The surface this binder covers on YceD, the large ribosomal RNA subunit accumulation protein from Thioalkalivibrio, combines a helix bearing exposed leucines with loops that offer backbone groups and both oily and charged side chains. The binder is a 73-residue minibinder, two helices joined by a loop. All structures and binding changes here are a computational model's predictions, not observations.

Target: MTRIPVSLDPFLPRALNQRWEGDYSAKDLPRVAAAARGADVTVHAALTIVKGALGEIRLRGTIEGSVGQQCQRCLQPMRWQFRLAPDVALVRPGVPSADLGAGEETVEVEEDGLFRPAGFVEDEILLAWPLSPRHEDCSAGHGREFEPGAVSAEESPFAVLKGMRKGTS

Starting binder: QSYSERKIELLENNLKVNEEIIEILMKRIERRKGEGASERLLERLQEVLDMKIEQAKELKEYIEIEIERRKRQ

The two are predicted to dock like this:
């Protein structure tokens, strides 16, 4: 395995079946750092590019780690731990995706033809970000609490989209 | 800094992150429409976006109530 590049062309033959692994810090993930308000950010990503069943180029892997947060109930520090398993087709800018399965989730590489893993990792983490972080058994209630509609891992934006990536109808 | 002030700041940050998620989803939906994505996929993405928009609305209303409560104390 090699270190995760800053950028790569995922459509070149030499990218196929390559595996990259490494750590991201808050300075590598500025939008995640801003969302964490200066709390600790620890992220480990392992990414690979493979050819999918339709011949499309796919990005697969894991994004694991934790981000320091404040419990909405007691305002004391807590850690949000996550493990994400992205599996998306990579597409060139402006290329129609109808032939790649119109129900498939895709990620467009940048206008210069390059994929930049850190920005993708940030998007995936932000999409999974908890709306109302709290300790599971926090009993220190202080008046009214914000109680949003239920958002579980099964109901997260990321979870809803995974059913479409399998290519089933 | 009081408990109420810290709570309001936390809620405002949560709203900001939710708004960033909304922006990501809106850009993704617009791109996928231009790419000819299926109506089924677009409907699912729109459902998620609508959920996040409603959550933002609820959170804004809650923040306003907490701010007003603080002023009356």
């Amino acid at each position: 395995m090699t270190r995760i590049p800053v950028s790569l062309d995922p459509f070149l033959p030499r990218a196929l079946n390559q595996r990259w692994e490494g750590d991201y810090s808050a300075k590598d993930l500025p939008r995640v750092a801003a969302a964490a308000r200066g709390a600790d950010v620890t992220v480990h990503a392992a990414l690979t590019i493979v050819k999918g069943a339709l011949g499309e180029i796919r990005l697969r892997g894991t994004i694991e780690g934790s981000v320091g947060q404040q419990c909405q109930r007691c305002l004391q520090p807590m850690r949000w731990q996550f493990r994400l398993a992205p599996d998306v087709a990579l597409v060139r800018p402006g290329v129609p995706s109808a032939d790649l399965g119109a129900g498939e989730e895709t990620v467009e590489v940048e206008e210069d033809g390059l994929f930049r893993p850190a920005g993708f990792v940030e998007d995936e983490i932000l999409l999974a970000w908890p709306l109302s972080p709290r300790h599971e058994d926090c009993s220190a209630g202080h008046g009214r609490e914000f109680e949003p509609g239920a958002v579980s891992a099964e109901e997260s934006p990321f979870a809803v989209l995974k059913g479409m990536r399998k290519g089933t109808s | 800094q009081s408990y109420s002030e810290r709570k309001i700041e936390l809620l405002e940050n949560n709203l900001k992150v939710n708004e960033e998620i909304i922006e990501i989803l809106m850009k993704r939906i617009e791109r996928r429409k231009g790419e000819g994505a299926s109506e089924r996929l677009l409907e699912r993405l729109q459902e998620v976006l609508d959920m996040k928009i409603e959550q933002a609305k609820e959170l804004k209303e809650y923040i306003e109530i907490e701010i007003e409560r603080r002023k009356r104390q």

Each mutant is made from the running best, initially this starting design. Residues belong to the binder unless marked as the target's.

## E35L, Q55R and I65Y

Loop residue E35 makes a backbone hydrogen bond with target S97 and sits near the target's like-charged E108. On helix 2, Q55 rests against target L131 and I65 grazes target R144. Do E35L, Q55R and I65Y together gain affinity? No, predicted affinity falls.

L35 keeps the backbone bond and meets target P96, R55 bonds to target S132, and Y65 stays peripheral. R31 loses its hydrogen bonds to target T106, which may contribute.

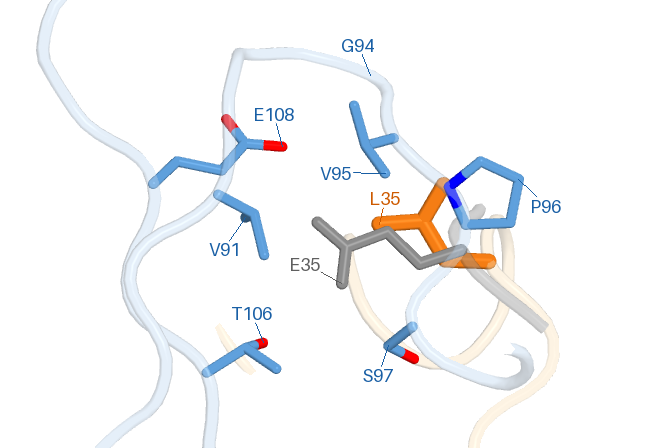
E35L near target P96, S97 and E108, with the old side chain gray, the new one orange and target residues blue. Throughout, dashed lines are the polar contacts of just the one model drawn; the text counts only contacts that most of the models share.

## Y3H, L10A and R40D

On helix 1, Y3 bonds to the target's R73 backbone and touches its L75 and H142, while L10 lies against target Q70 and Q72. R40, on helix 2, brushes target M164. Is binding diminished by Y3H, L10A and R40D? Yes, the predicted loss is large.

H3 keeps only target L75, A10 hardly reaches its neighbors, and D40 has no lasting contact. Lost packing along helix 1 is a plausible cause.

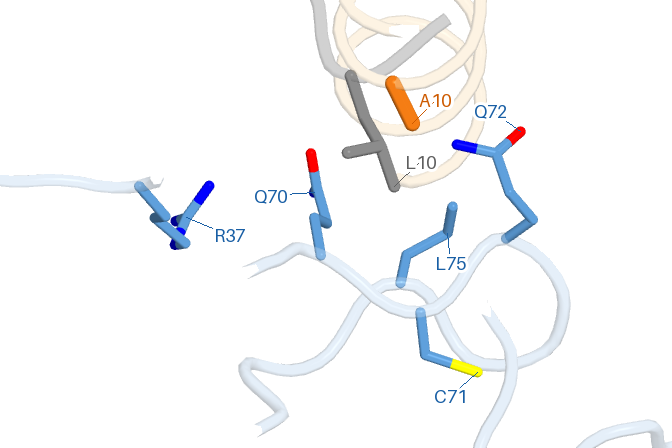
L10A beside target Q70, Q72 and L75.

## V17M and N18F

Midway along helix 1, V17 nestles against target A35 and W129, and N18 against target L131. After V17M and N18F, does binding go down? Yes, steeply, in the prediction.

The model cannot place this mutant reliably, so its contacts are unknown. Two larger side chains may simply not fit.

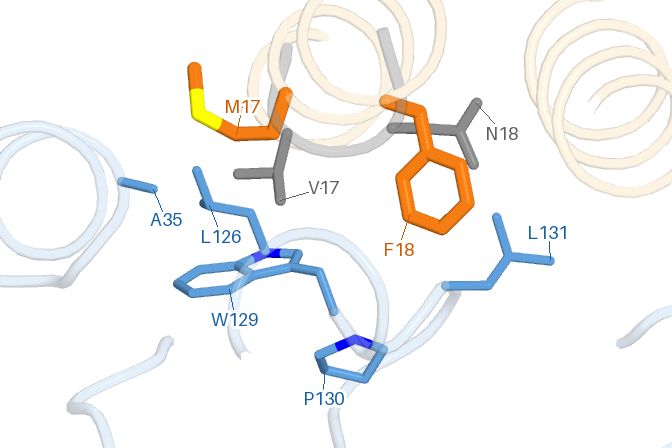
V17M and N18F with target A35, W129 and L131.

## L10E and L11F

L10 and L11 both lean on target Q72, and L10 also on target Q70. Is L10E with L11F an improvement or a regression? A large predicted regression.

E10 forms a salt bridge with target R37, and F11 still touches target Q72. Both mutants lacking L10 fare badly, suggesting that its packing is worth more than an exposed charge pair.

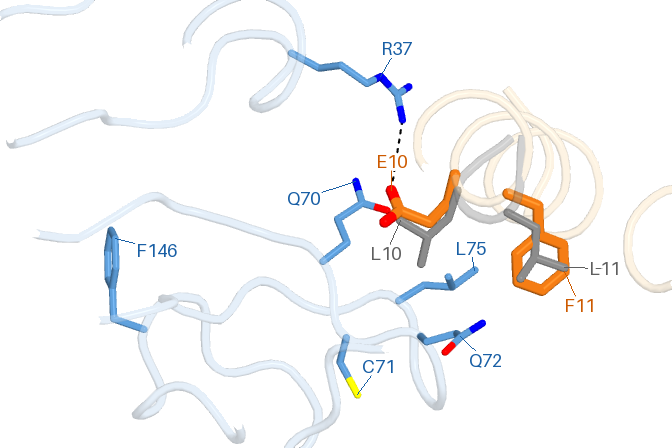
L10E and L11F near target R37, Q70 and Q72.

## Q55R

Q55 lies against target L131. Does Q55R on its own raise affinity? No, it lowers computed affinity.

R55 hydrogen-bonds to the target's S132 and L131 backbone, but L45 and V48 lose contact with target L161 and P157, respectively. Accommodating arginine may cost hydrophobic packing elsewhere on helix 2.

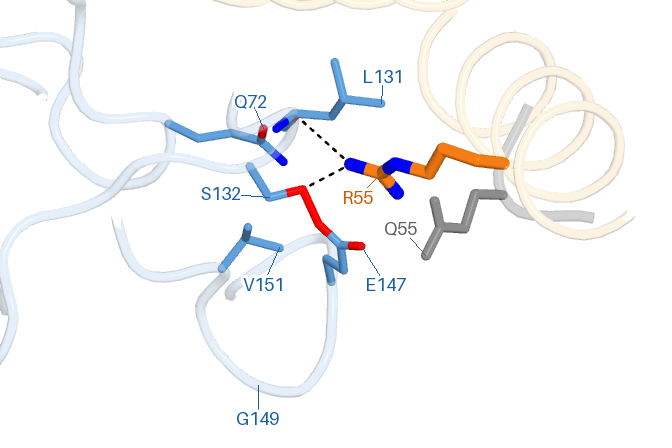
Q55R beside target L131 and S132.

## R32D, L41Q and R69T

R32, late in helix 1, bonds to the target's S97 and its A102 and E104 backbones. On helix 2, L41 touches target G103 and M164, and R69 skims target R144. Do R32D, L41Q and R69T weaken binding? Yes, modelled binding is far weaker.

D32 bonds to target T106 instead, Q41 bonds to the target's E104 backbone, and T69 makes no stable contact. A short, negative aspartate probably cannot replace arginine's network in this acidic region.

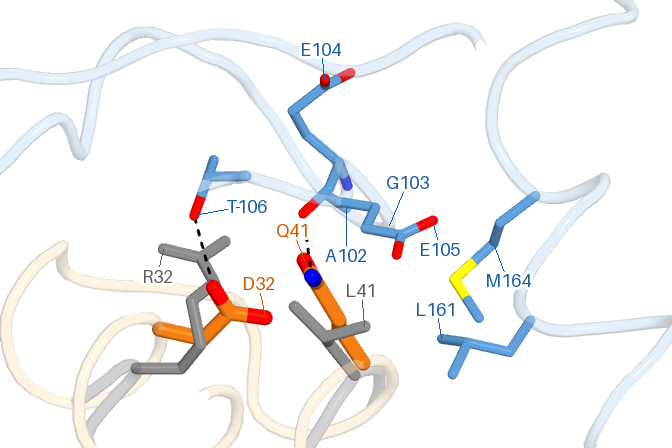
R32D and L41Q along target A102 to T106.

## K52R

K52, on helix 2, only grazes target P157. Does binding drop after K52R? No, it is predicted to rise, and this mutant becomes the running best.

R52 hydrogen-bonds to the target's W129 backbone and lies against its L131. Arginine's longer reach and flat, hydrogen-donating tip likely suit this loop. Contacts shift elsewhere too, but this lone replacement earns the credit.

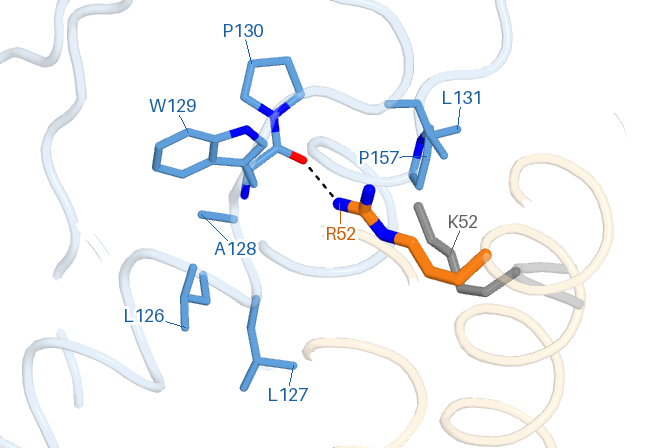
K52R with target W129, L131 and P157.

## Y3L and Y62L

In the running best, Y3 touches target L75, while Y62 on helix 2 has no lasting partner. Are Y3L and Y62L a step forward or back? Neither; predicted binding is on par, so they are not kept.

L3 still meets target L75, and L62 brushes target Q72. Leucine seems sufficient for the packing at position 3.

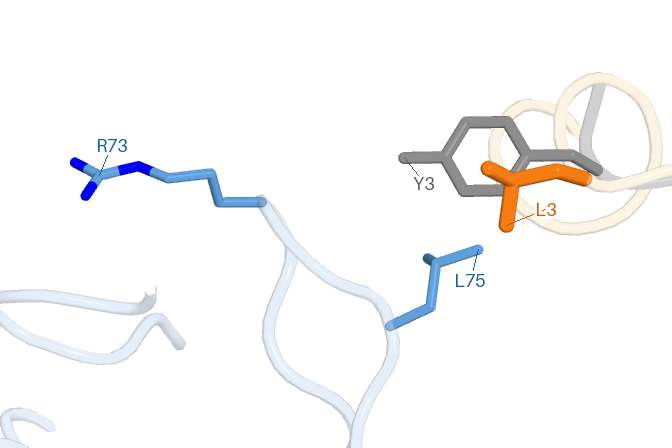
Y3L beside target R73 and L75.

## L11E and E20D

On helix 1, L11 rests on target Q72, and E20 scarcely reaches target R31 and L126. Do L11E and E20D add affinity? No, computed affinity is about unchanged, and the running best stands.

E11 keeps the packing and hydrogen-bonds to target Q72, while D20 has no stable contact. N14 loses its own bond to that glutamine, so the exchange may cancel out.

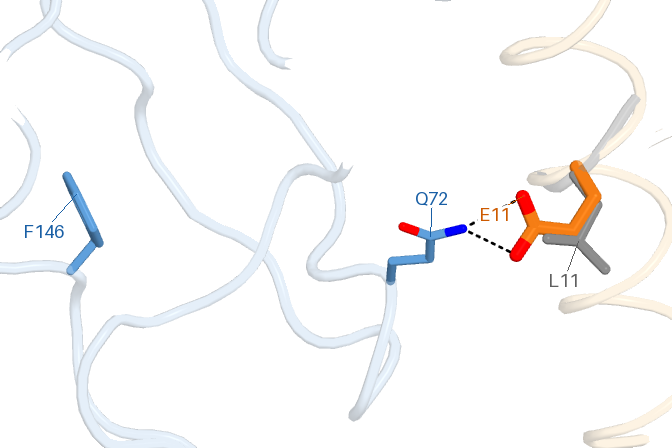
L11E with target Q72 and F146.

## L41F and Q55E

L41 touches target G103, while Q55 lies against target L131 and bonds to its backbone. Is binding diminished with L41F and Q55E? No, the model has it enhanced, and both are carried forward.

F41 spreads across target G103, E104 and E105, and E55 keeps the packing without the bond. A flat ring may cover this glycine-containing loop well, though neither replacement is tested alone.

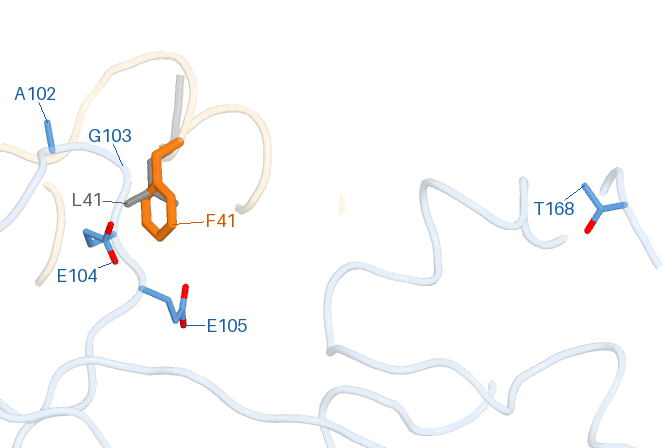
L41F near target G103, E104 and E105.

## E35D, L45K and Y62D

E35 sits near the target's negative E108, and neither L45 nor Y62 now holds a steady contact. Does binding go down after E35D, L45K and Y62D? No, predicted binding goes up, and all three join the running best.

D35 packs against the target's P96 and S97 and hydrogen-bonds to its S97 and A98. K45 forms a salt bridge with target E105, while D62 stays unengaged. The shorter acid's fit and the new charge pair could both help.

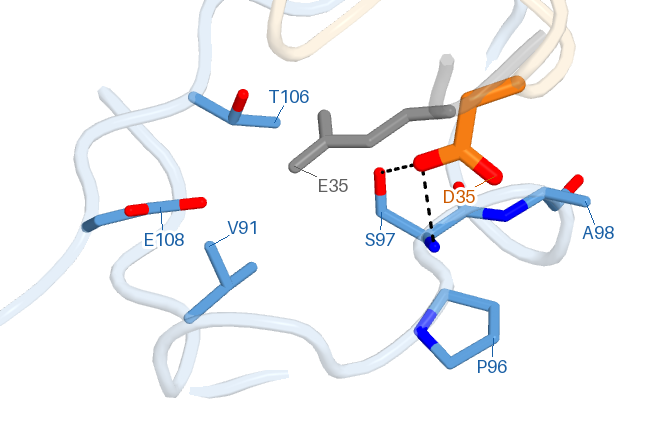
E35D beside target P96, S97 and A98.

## K7M, I24R and R52Q

On helix 1, K7 touches target L75, and I24 sits against target D123, L126 and L127. R52 holds target W129 and L131. Do K7M, I24R and R52Q make an improvement or a regression? A severe regression in modelled binding.

M7 adds contacts with target Q72 and R73. R24 pairs with target D123 but approaches the target's positive R31, and Q52 barely reaches target L131. Losing both isoleucine's packing and arginine's backbone bond probably outweighs the gains.

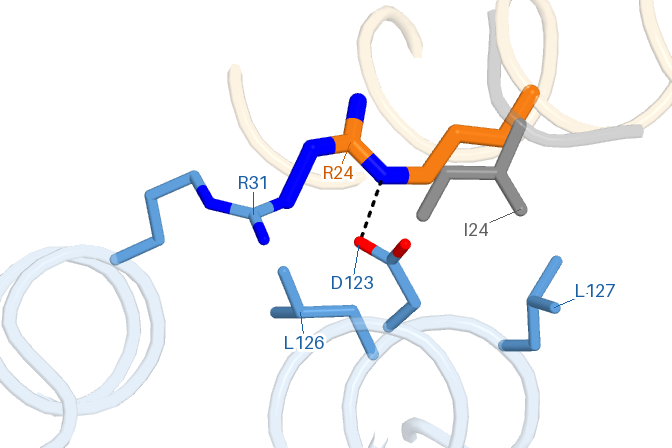
I24R among target R31, D123, L126 and L127.

## R28N, D35T and S38V

R28, on helix 1, forms salt bridges with target E105 and E124. In the loop, D35 grips target P96 to A98, and S38 shares a backbone bond with target A102. Do R28N, D35T and S38V improve affinity? No, expected affinity declines.

N28 only skims target L127, T35 only skims target S97 and D99, and V38 loses steady contact. Any of these lost polar links could explain the decline.

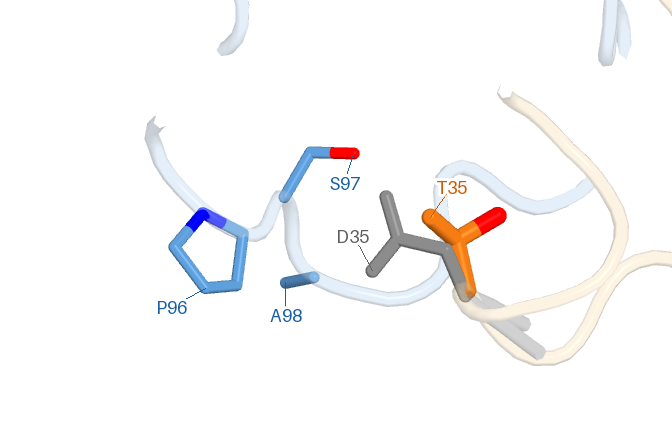
D35T near target P96, S97 and A98.

## L25R, S38A and F41V

L25, on helix 1, meets target L127, S38 holds target A102, and F41 covers target G103 to E105. Is binding reduced by L25R, S38A and F41V? No, it is predicted to stay about level, and the running best remains.

R25 still meets target L127, A38 grazes target D99, and V41 touches target A102. New bonds from R32 to target D99 and L100 may offset the losses.

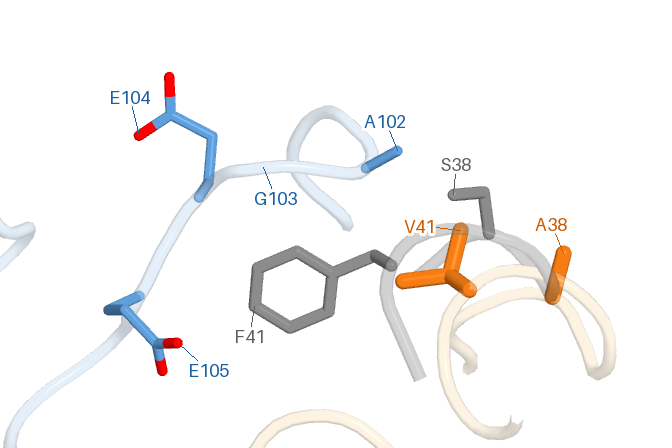
F41V and S38A along target A102 to E105.

## L11F, R31L and K45R

L11 touches target Q72, and K45 pairs with target E105. R31, on helix 1, touches the target's V91, bonds to its V95 backbone and pairs with its E108. Does binding fall after L11F, R31L and K45R? No, computed binding holds roughly steady, and the replacements are not kept.

F11 retains its contact, L31 lies along target T106 to E108, and R45 keeps the salt bridge while reaching target P157 and F158. Added packing may balance the lost polar bonds.

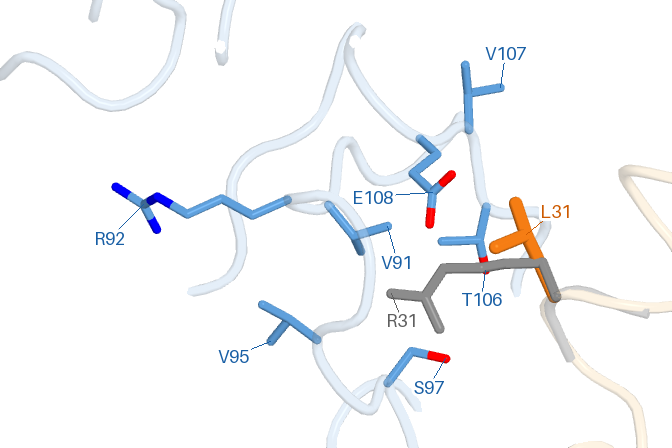
R31L with target V91, V95, T106 and E108.

## What this target wants

The overall best carries E35D, L41F, L45K, K52R, Q55E and Y62D. It is predicted to bind far better than the start, with a confidently modelled interface.

Final binder: QSYSERKIELLENNLKVNEEIIEILMKRIERRKGDGASERFLERKQEVLDMRIEEAKELKEDIEIEIERRKRQ

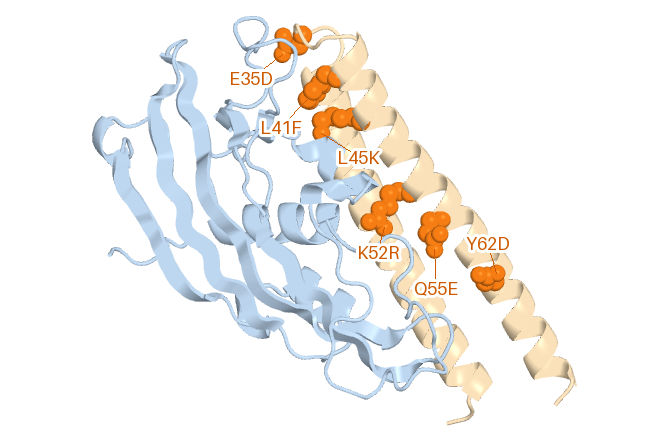
The final complex, with the target pale blue, the binder pale orange and side chains that differ from the start as orange spheres.

The predictions favor an aliphatic stripe on helix 1: L10 against target Q70 and Q72, V17 against target A35 and W129, and I21 and I24 against target L126 and L127. On helix 2 they favor arginine at 52, bonded to the target's W129 backbone, the only gain traced to a single replacement.

Around the binder's loop, they favor positive R28 and K45 facing target E105, with R32 and a short acid at 35 bonding to the target's backbone. Phenylalanine fits at 41, though a mutant containing valine performs similarly, and positions 11, 25 and 31 also appear flexible.

The predictions argue against arginine at 55 and, from combined replacements only, against shrinking or charging position 10, enlarging 17 and 18 together, or placing arginine at 24 or aspartate at 32. A new hydrogen bond or salt bridge is not expected to help much when it costs good packing.